A single tyrosine stands on one flank of the site considered here, a largely helical surface on prephenate dehydrogenase from Celerinatantimonas. The binder is a nanobody of 117 residues, and both chains are numbered sequentially, without an antibody numbering scheme. All structures and outcomes described here are computational predictions, and none is measured.

The target sequence is: MNQEKVIEQLKINIKAIYHKAVDADKVISAQQADGLGQFDKIFVNDSPFSTEADHFLPYVEELANDLLRLQQCEDEQDFKKVLETLVVKIELAHKTLASFKQLLG

The starting nanobody is: QVQLVESGGGLVQPGGSLRLSCAASRSPFEDWLIGWYRQAPGKERESVASHGGIYYIKYADSVKGRFTISRDNAKNTVYLQMNSLKPEDTAVYYCTTFDLETLEASWGQGTQVTVSS

Predicted complex (target, then binder):
């Protein structure tokens, strides 16, 4: 497994998620200021994220934390374990942000 | 390049407390994940606590309920309050920042924490 290529692909994905999350969070914050905010949490059901928040940015922070942890892994089995969970989180984040954008309009 | 300077390490008895500080050379922190890692001799470096902006805080299971991370954005400083210290907490503790936009990390040089009778 080429860990350097894997890390670079993860960075590309998380950067994209970050930019989409910043945009989404601006909308969420504006809705809350107008008294329209009804989001308690971005994910209402079980998710692979340990974070529970009403904005996307904390979930991006979790992804970034996982990426940093992945880069600290010296054992290949630990690397694979962290990677598998991180990939699932990234896929869910992409899907959820795409659905959120579609809901807006 | 952000420079990080840790302080507050030392020798303490089991059950004791220490407060680590980490000062960053520049601000703002709002887009940065800030945290603490530790490395004991012969072990991999491990995450201890992380603090994002307002919402994200994460602790290693081994320190939950005993350690508290906080940040003071006005002072560009992150803190780690360590209570009920155990010998297994003995390690070099590193402060880190992780820029969410670039996904680049900066590391301090570390501060030694030794928990021993």
């Amino acid at each position: 497994m080429n860990q350097e290529k894997v890390i670079e692909q993860l960075k590309i994905n998380i950067k994209a998620i970050y930019h989409k999350a910043v945009d989404a969070d601006k909308v969420i914050s504006a809705q809350q200021a107008d008294g329209l905010g009804q989001f308690d949490k971005i994910f209402v059901n079980d998710s692979p994220f340990s974070t529970e928040a009403d904005h996307f940015l904390p979930y991006v922070e979790e992804l970034a934390n996982d990426l940093l942890r992945l880069q600290q892994c010296e054992d290949e089995q630990d690397f694979k374990k962290v990677l598998e969970t991180l990939v699932v989180k990234i896929e869910l984040a992409h899907k959820t942000l795409a659905s959120f954008k579609q809901l807006l309009g | 390049q952000v420079q990080l300077v840790e302080s507050g390490g030392g020798l303490v008895q089991p059950g004791g407390s220490l407060r680590l500080s980490c000062a960053a050379s520049r601000s703002p922190f709002e887009d940065w994940l800030i945290g603490w890692y530790r490395q004991a001799p012969g072990k991999e470096r491990e995450s201890v606590a992380s603090h994002g902006g307002i919402y994200y805080i994460k602790y290693a299971d081994s320190v939950k309920g005993r350690f508290t991370i906080s940040r003071d954005n006005a002072k560009n400083t992150v803190y780690l309050q360590m209570n009920s210290l155990k010998p297994e907490d003995t390690a070099v503790y590193y402060c880190t920042t992780f820029d969410l936009e670039t996904l680049e990390a900066s590391w301090g040089q570390g501060t030694q924490v030794t928990v021993s009778s």

That tyrosine, the target's Tyr18, shares a helix with Lys11, Ile14 and Lys15, and faces the nanobody's CDR3 loop. Another target helix presents Pro58, Glu61, Glu62 and Asn65 to CDR2, and continues through Leu68 and Gln72, which meet the framework. Each step edits the best design so far, called the template, and is judged against it.

The first step puts glutamate in place of Ile54 and arginine in place of Tyr55, both in CDR2, and the pair is favored by the calculation. Tyr55 only rests against the target's Pro58, whereas arginine keeps that contact, lies along the target's His55 and forms a salt bridge with its Asp54. Binder position 54 makes no lasting contact before or after. Arginine is therefore the likelier source of the gain, although the edits are not tested apart. Both enter the template.

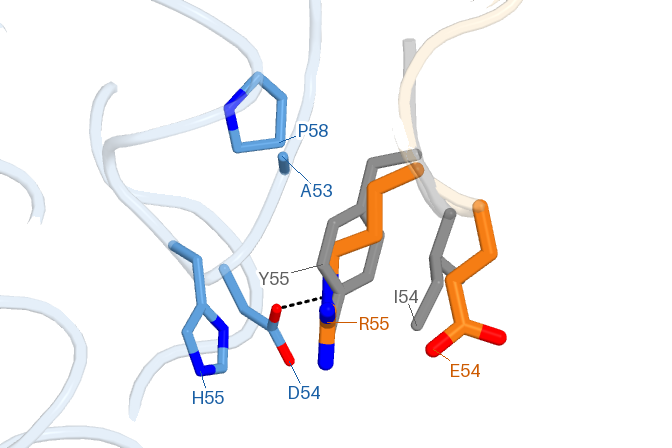
Arginine in place of Tyr55 and glutamate in place of Ile54 near the target's Asp54, His55 and Pro58, with old side chains gray, new ones orange and target residues blue. Throughout, dashed lines are the polar contacts of just the one model drawn; some don't hold up in repeat predictions, and the text doesn't count them.

Serine in place of Gly53, also in CDR2, leaves the calculation indifferent. The backbone already hydrogen-bonds to the target's Glu61, and serine adds a bond from its hydroxyl. That bond may merely replace one to water, and the template keeps glycine.

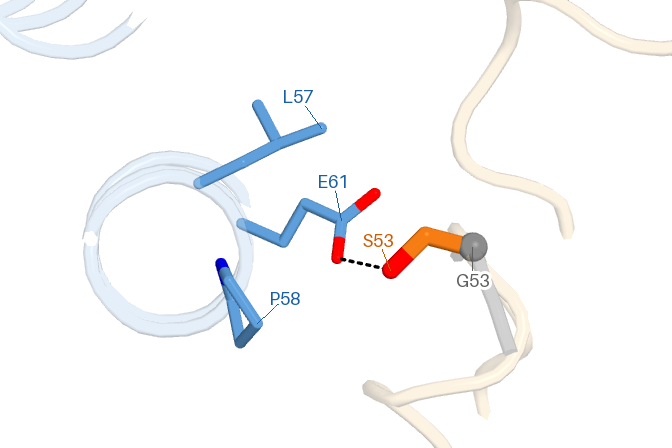
Serine in place of Gly53, with the target's Leu57, Pro58 and Glu61.

Proline in place of Leu33, in CDR1, is strongly disfavored. Leucine lies against the target's Ala64 and Asn65, while the variant yields no reliable model of the complex. Proline has a shorter reach and lacks a backbone amide hydrogen, so it may disturb both the packing and the local fold.

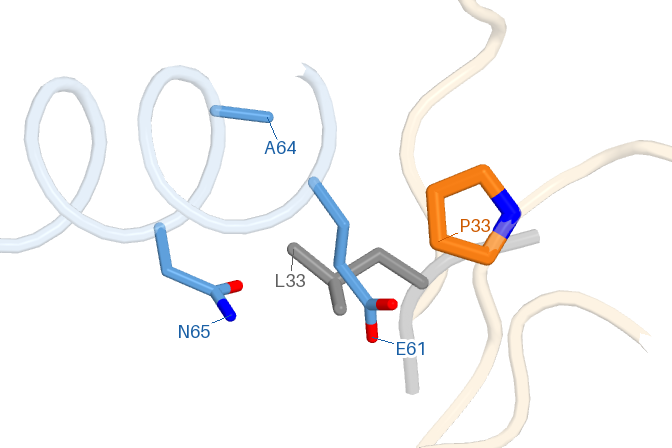
Proline in place of Leu33, with the target's Glu61, Ala64 and Asn65.

In CDR3, tyrosine in place of Phe98 together with phenylalanine in place of Ala105 is heavily disfavored by the calculation. Phe98 sits on the target's Ala64 and Leu67, and Ala105 grazes its Leu68. The variant cannot be placed with confidence. Both edits add bulk over the same nonpolar patch, which suggests crowding, but neither can be singled out.

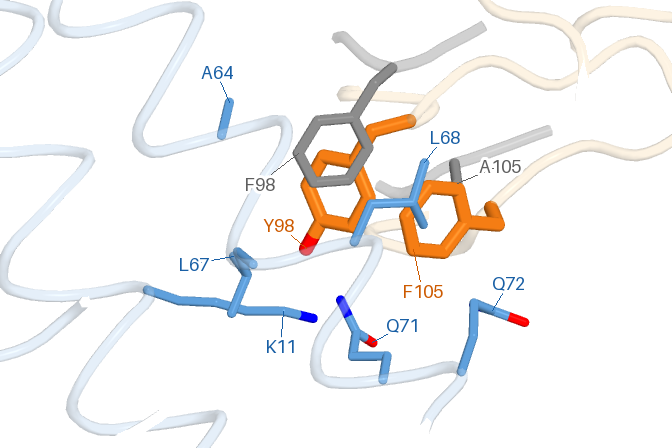
Tyrosine in place of Phe98 and phenylalanine in place of Ala105, overlaid on the template's pose near the target's Ala64, Leu67 and Leu68.

With methionine in place of Leu100 in CDR3, the result is essentially unchanged. Leucine touches the target's Tyr18, and the flexible methionine extends from there to Val60, Glu61 and Ala64, while the binder's Phe98 picks up the target's Leu68. The wider contact brings no predicted benefit, so leucine stays.

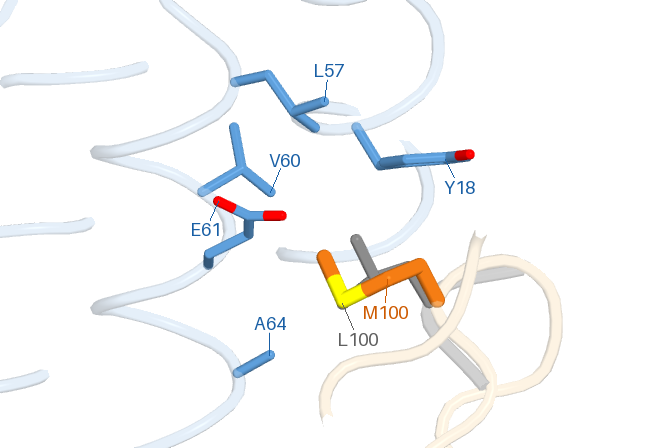
Methionine in place of Leu100, with the target's Tyr18, Val60, Glu61 and Ala64.

The next step, threonine in place of Tyr56 in CDR2, is disfavored. Tyrosine spreads across the target's Pro58, Glu61 and Glu62 and hydrogen-bonds to Asn65, whereas threonine offers only a hydrogen bond to Glu61. The binder's Arg55 also leaves Pro58. A new salt bridge from the binder's Lys58 to the target's Glu62, among other small gains, apparently cannot replace the ring's coverage.

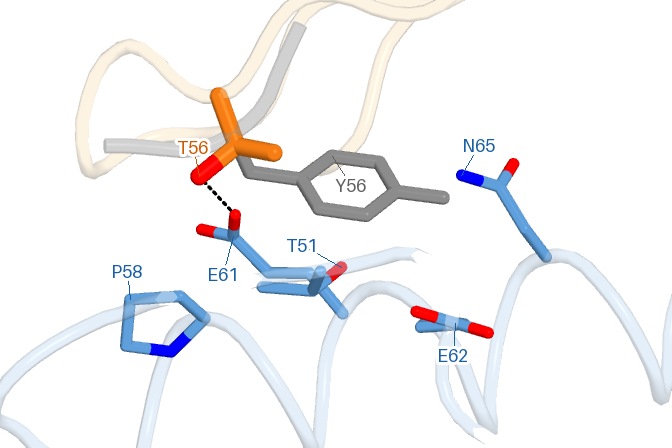
Threonine in place of Tyr56, with the target's Pro58, Glu61, Glu62 and Asn65.

Leucine in place of Gly52 and serine in place of Tyr56, both in CDR2, are disfavored by a wide margin. Glycine scarcely meets the target's Glu61, but leucine presses against Leu57, Val60 and Glu61. Serine retains the target's Pro58 and bonds to Glu61, without reaching Glu62 or Asn65. The nanobody shifts, and its framework residues Tyr37 and Glu44 lose their packing on the target's Gln72 and Glu74. Added bulk and the missing ring may both contribute.

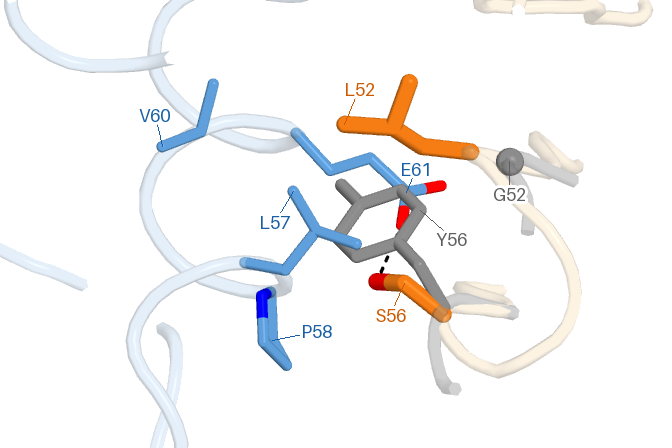
Leucine in place of Gly52 and serine in place of Tyr56 near the target's Leu57, Pro58, Val60 and Glu61, with the old binder overlaid on the new pose.

The calculation disfavors aspartate in place of Leu103, in CDR3. Leucine nestles among the target's Ile14, Leu67 and the stems of Lys11 and Lys15. Aspartate still touches Lys11 and forms a salt bridge with Lys15, but abandons Ile14 and Leu67, and the binder's Glu104 loses its own bridge to Lys11. Despite the positive charges around it, this spot seems to call for a nonpolar side chain.

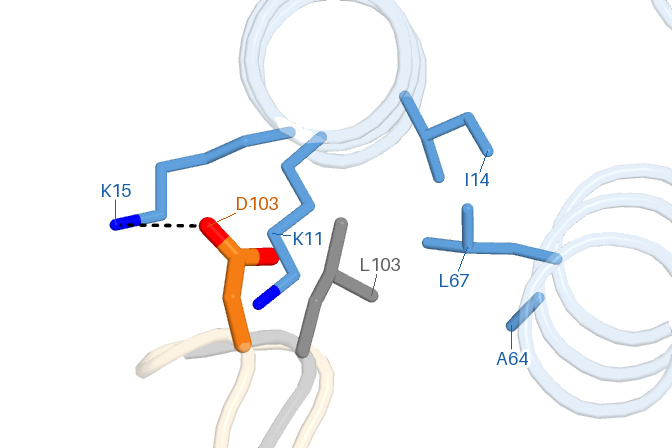
Aspartate in place of Leu103, with the target's Lys11, Ile14, Lys15 and Leu67.

Tryptophan in place of Gly52 is sharply disfavored. Where glycine just brushes the target's Glu61, the variant gives no dependable binding arrangement. Since this edit is made alone, it suggests that CDR2 has too little room here for a large side chain.

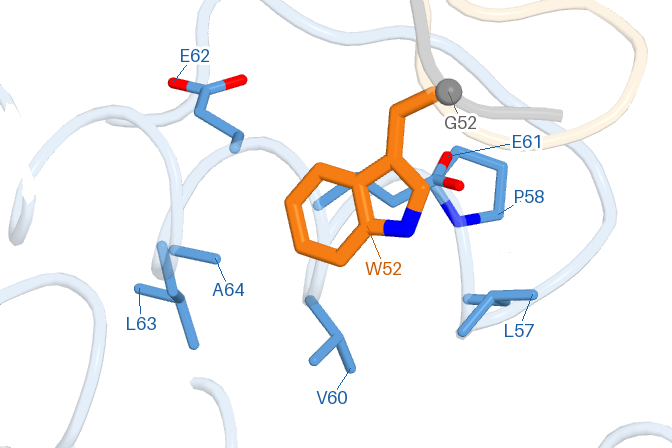
Tryptophan in place of Gly52, overlaid on the template's pose near the target's Leu57, Val60 and Glu61.

Isoleucine in place of Phe98 is favored by the calculation. The CDR3 side chain keeps the target's Ala64 and exchanges Leu67 for Leu68, against which the binder's Ala105 now also settles. The binder's Leu33 moves from the target's Ala64 to Glu61, and Gly53 gives up its backbone bond to that glutamate. A compact aliphatic group plausibly fits this helix face better than a ring. The edit joins Glu54 and Arg55 in the template.

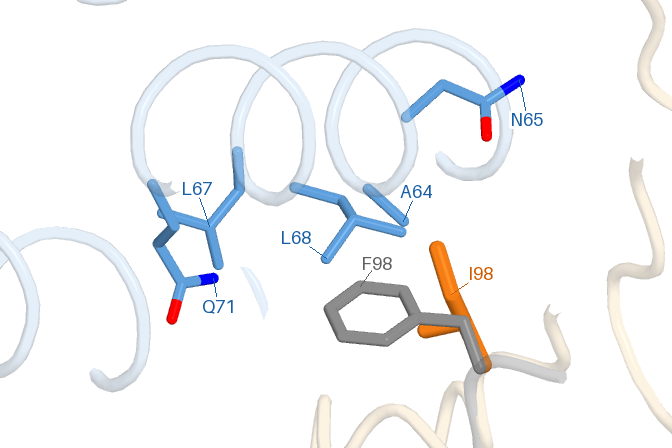
Isoleucine in place of Phe98, with the target's Ala64, Leu67 and Leu68.

Serine in place of Thr96, combined with valine in place of Leu103, is disfavored. Both lie in CDR3, and position 96 only skims the target's Leu68 in either form. Valine holds the target's Lys11, Ile14 and Lys15 but falls short of Leu67. That lost reach is the more evident explanation, though serine may share the cost.

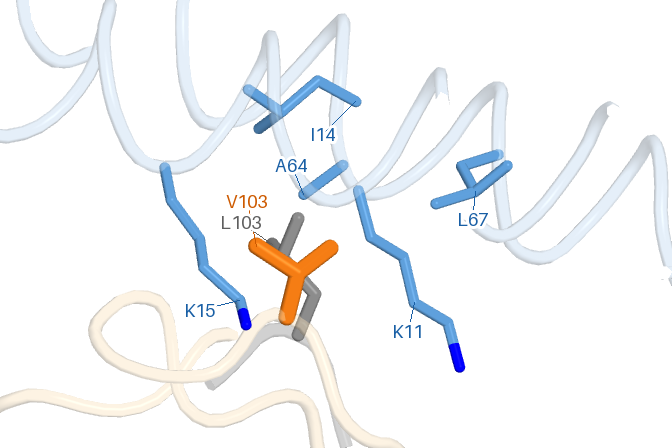
Valine in place of Leu103, with the target's Lys11, Ile14, Lys15 and Leu67.

When the edits are aspartate in place of Gly52 and serine in place of Tyr56, the calculation disfavors the result. Aspartate hydrogen-bonds to the target's Asn65, but the binder's Leu33, Ser50 and position 56 all lose their hold on it. Serine surrenders the tyrosine's packing and merely grazes the target's Thr51, and the binder's Arg55 parts from the target's Asp54. The new bond appears to be poor compensation.

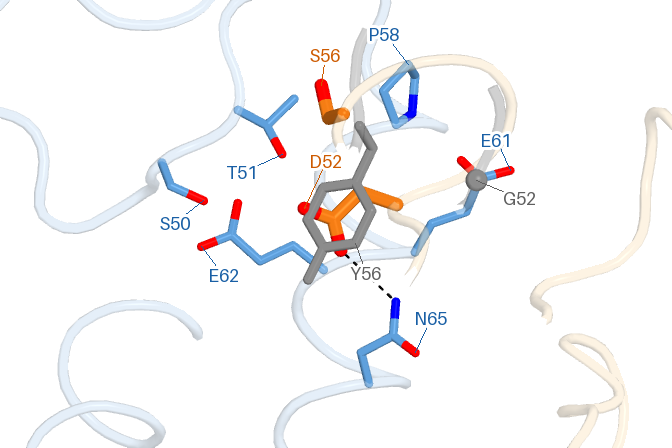
Aspartate in place of Gly52 and serine in place of Tyr56 near the target's Thr51, Glu61 and Asn65, with the old binder overlaid on the new pose.

Histidine in place of Tyr56 is disfavored. The smaller ring touches and hydrogen-bonds to the target's Glu61 and Pro58, the latter through its backbone, but misses Glu62 and Asn65. The binder's Arg55 also stops packing on the target's His55 and Pro58. A ring alone thus seems insufficient, and tyrosine's reach to Asn65 probably matters.

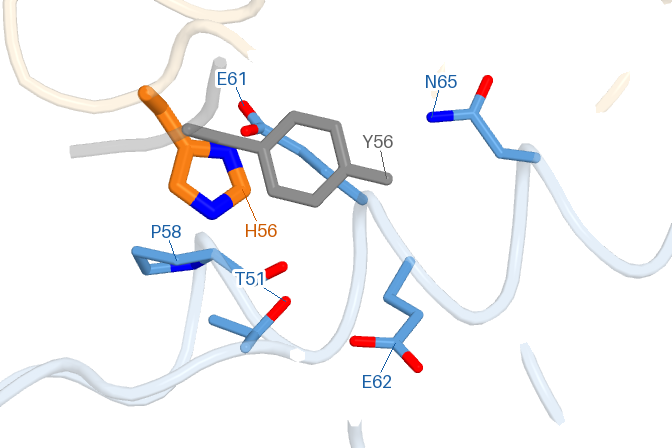
Histidine in place of Tyr56, with the target's Pro58, Glu61, Glu62 and Asn65.

A step with threonine in place of Gly52 and glycine in place of Arg55 is strongly disfavored. Threonine touches and bonds to the target's Glu61, while glycine forfeits arginine's contacts with the target's Asp54, His55 and Pro58. The binder's Tyr56 loses its packing on the target's Glu61 and Glu62 and its bond to Asn65, and the binder's Glu54 comes near the like-charged Glu61. Either edit could be unsettling CDR2.

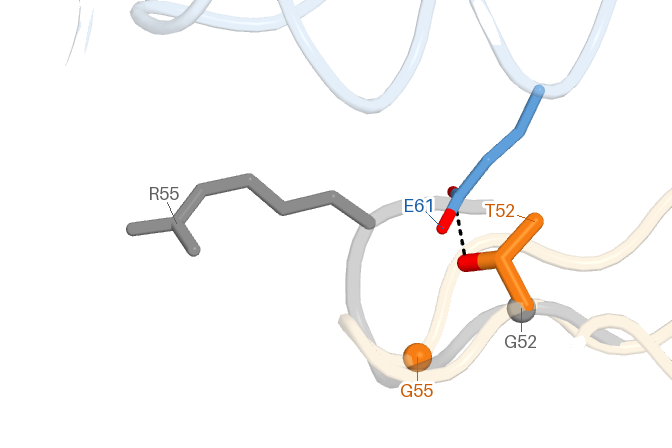
Threonine in place of Gly52 and glycine in place of Arg55 near the target's Glu61, with the old binder overlaid on the new pose.

Arginine in place of Leu100, paired with isoleucine in place of Leu103, is markedly disfavored by the calculation. Arginine stays on the target's Tyr18 and adds a backbone hydrogen bond to His19. Isoleucine keeps the target's Lys11, Ile14 and Lys15 but, like valine, misses Leu67. The whole nanobody docks differently, so the penalty cannot be assigned to one contact.

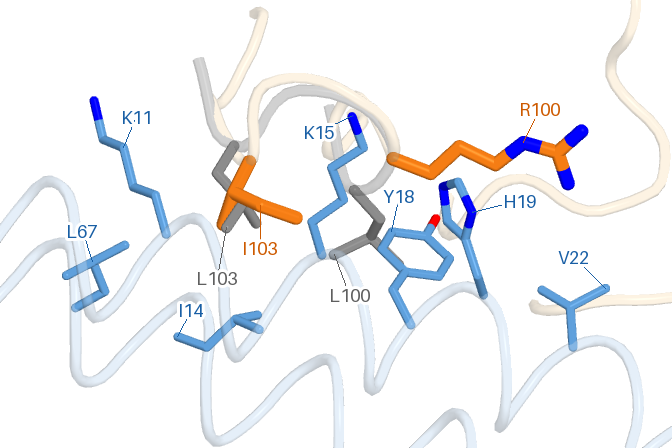
Arginine in place of Leu100 and isoleucine in place of Leu103, with the target's Lys15, Tyr18, His19 and Leu67.

The calculation strongly disfavors arginine in place of Leu33. Arginine preserves leucine's contacts with the target's Glu61 and Asn65 and adds a salt bridge to Glu61. Elsewhere, however, the binder's Arg55 loses its bridge to the target's Asp54, and its Tyr37 and Lys58 lose bonds to the target's backbone. Accommodating a long, charged residue at the center probably pulls the edges out of register.

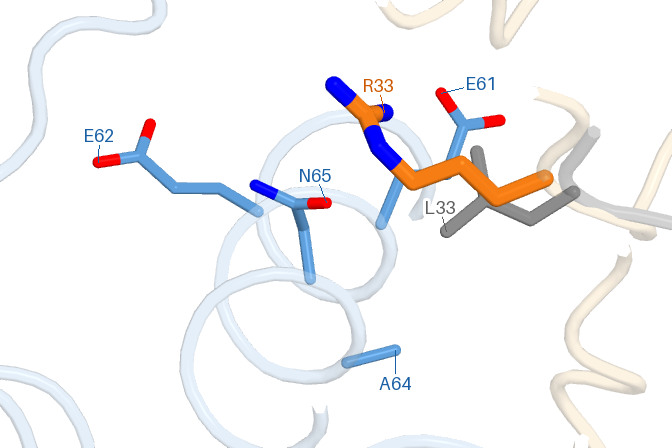
Arginine in place of Leu33, with the target's Glu61, Ala64 and Asn65.

Asparagine in place of Arg55 with tyrosine in place of Leu103 is heavily disfavored. No trustworthy complex emerges, so new contacts cannot be read. Asparagine lacks the charge that pairs with the target's Asp54, and tyrosine may be too large for leucine's niche beside the target's Ile14 and Leu67.

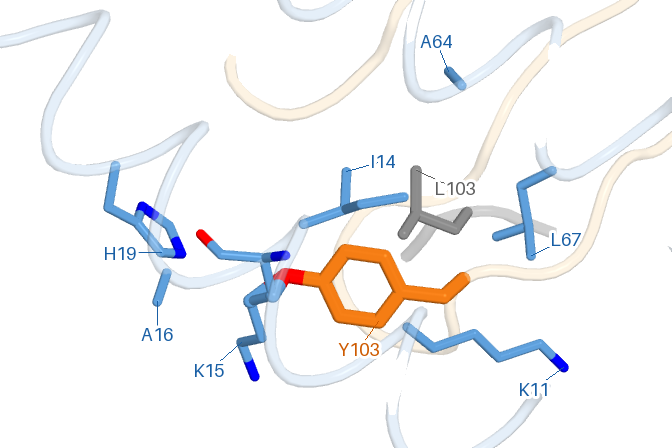
Tyrosine in place of Leu103, with the target's Lys11, Ile14, Lys15 and Leu67.

Histidine in place of Ser50 in CDR2, along with alanine in place of Leu100, is disfavored by a large margin. Serine's hydrogen bond to the target's Asn65 gives way to a glancing touch, while alanine still meets the target's Tyr18. The binder's Lys58 also loses its bond to the backbone of the target's Ser50. These modest changes do not fully explain so large a penalty.

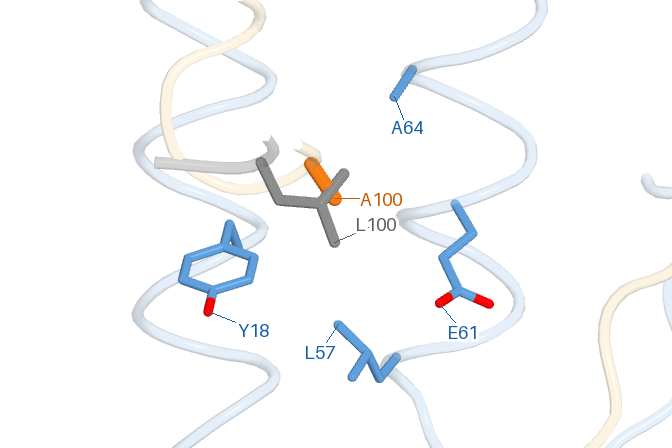
Alanine in place of Leu100, with the target's Tyr18, Leu57, Glu61 and Ala64.

The best design overall carries glutamate in place of Ile54, arginine in place of Tyr55 and isoleucine in place of Phe98. The calculation strongly favors it over the starting nanobody and models its interface with confidence.

Its sequence is: QVQLVESGGGLVQPGGSLRLSCAASRSPFEDWLIGWYRQAPGKERESVASHGGERYIKYADSVKGRFTISRDNAKNTVYLQMNSLKPEDTAVYYCTTIDLETLEASWGQGTQVTVSS

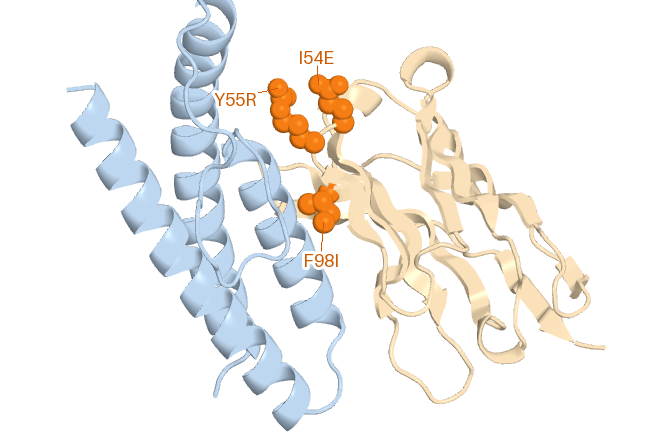
The whole final complex, with the target pale blue, the binder pale orange and the side chains that differ from the start as orange spheres.

Against this target, the predictions favor aliphatic side chains in CDR1 and CDR3: leucine at 33 over the target's Glu61 and Asn65, isoleucine at 98 on Ala64 and Leu68, leucine or methionine at 100 against Tyr18, and leucine at 103 reaching both Ile14 and Leu67. In CDR2 they favor arginine at 55 beside the target's Asp54, a full-length tyrosine at 56 and glycine at 52, with the binder's Ser50 bonded to Asn65. The framework's Tyr37 and Trp107 cover the target's Leu68 and Gln72, although no step tests them.

The predictions argue against bulk at binder position 52, a smaller residue at 56, proline at 33, and charge at 33 or 103. In these models, a new salt bridge or hydrogen bond is a poor bargain when it displaces packing or loosens the contacts around it.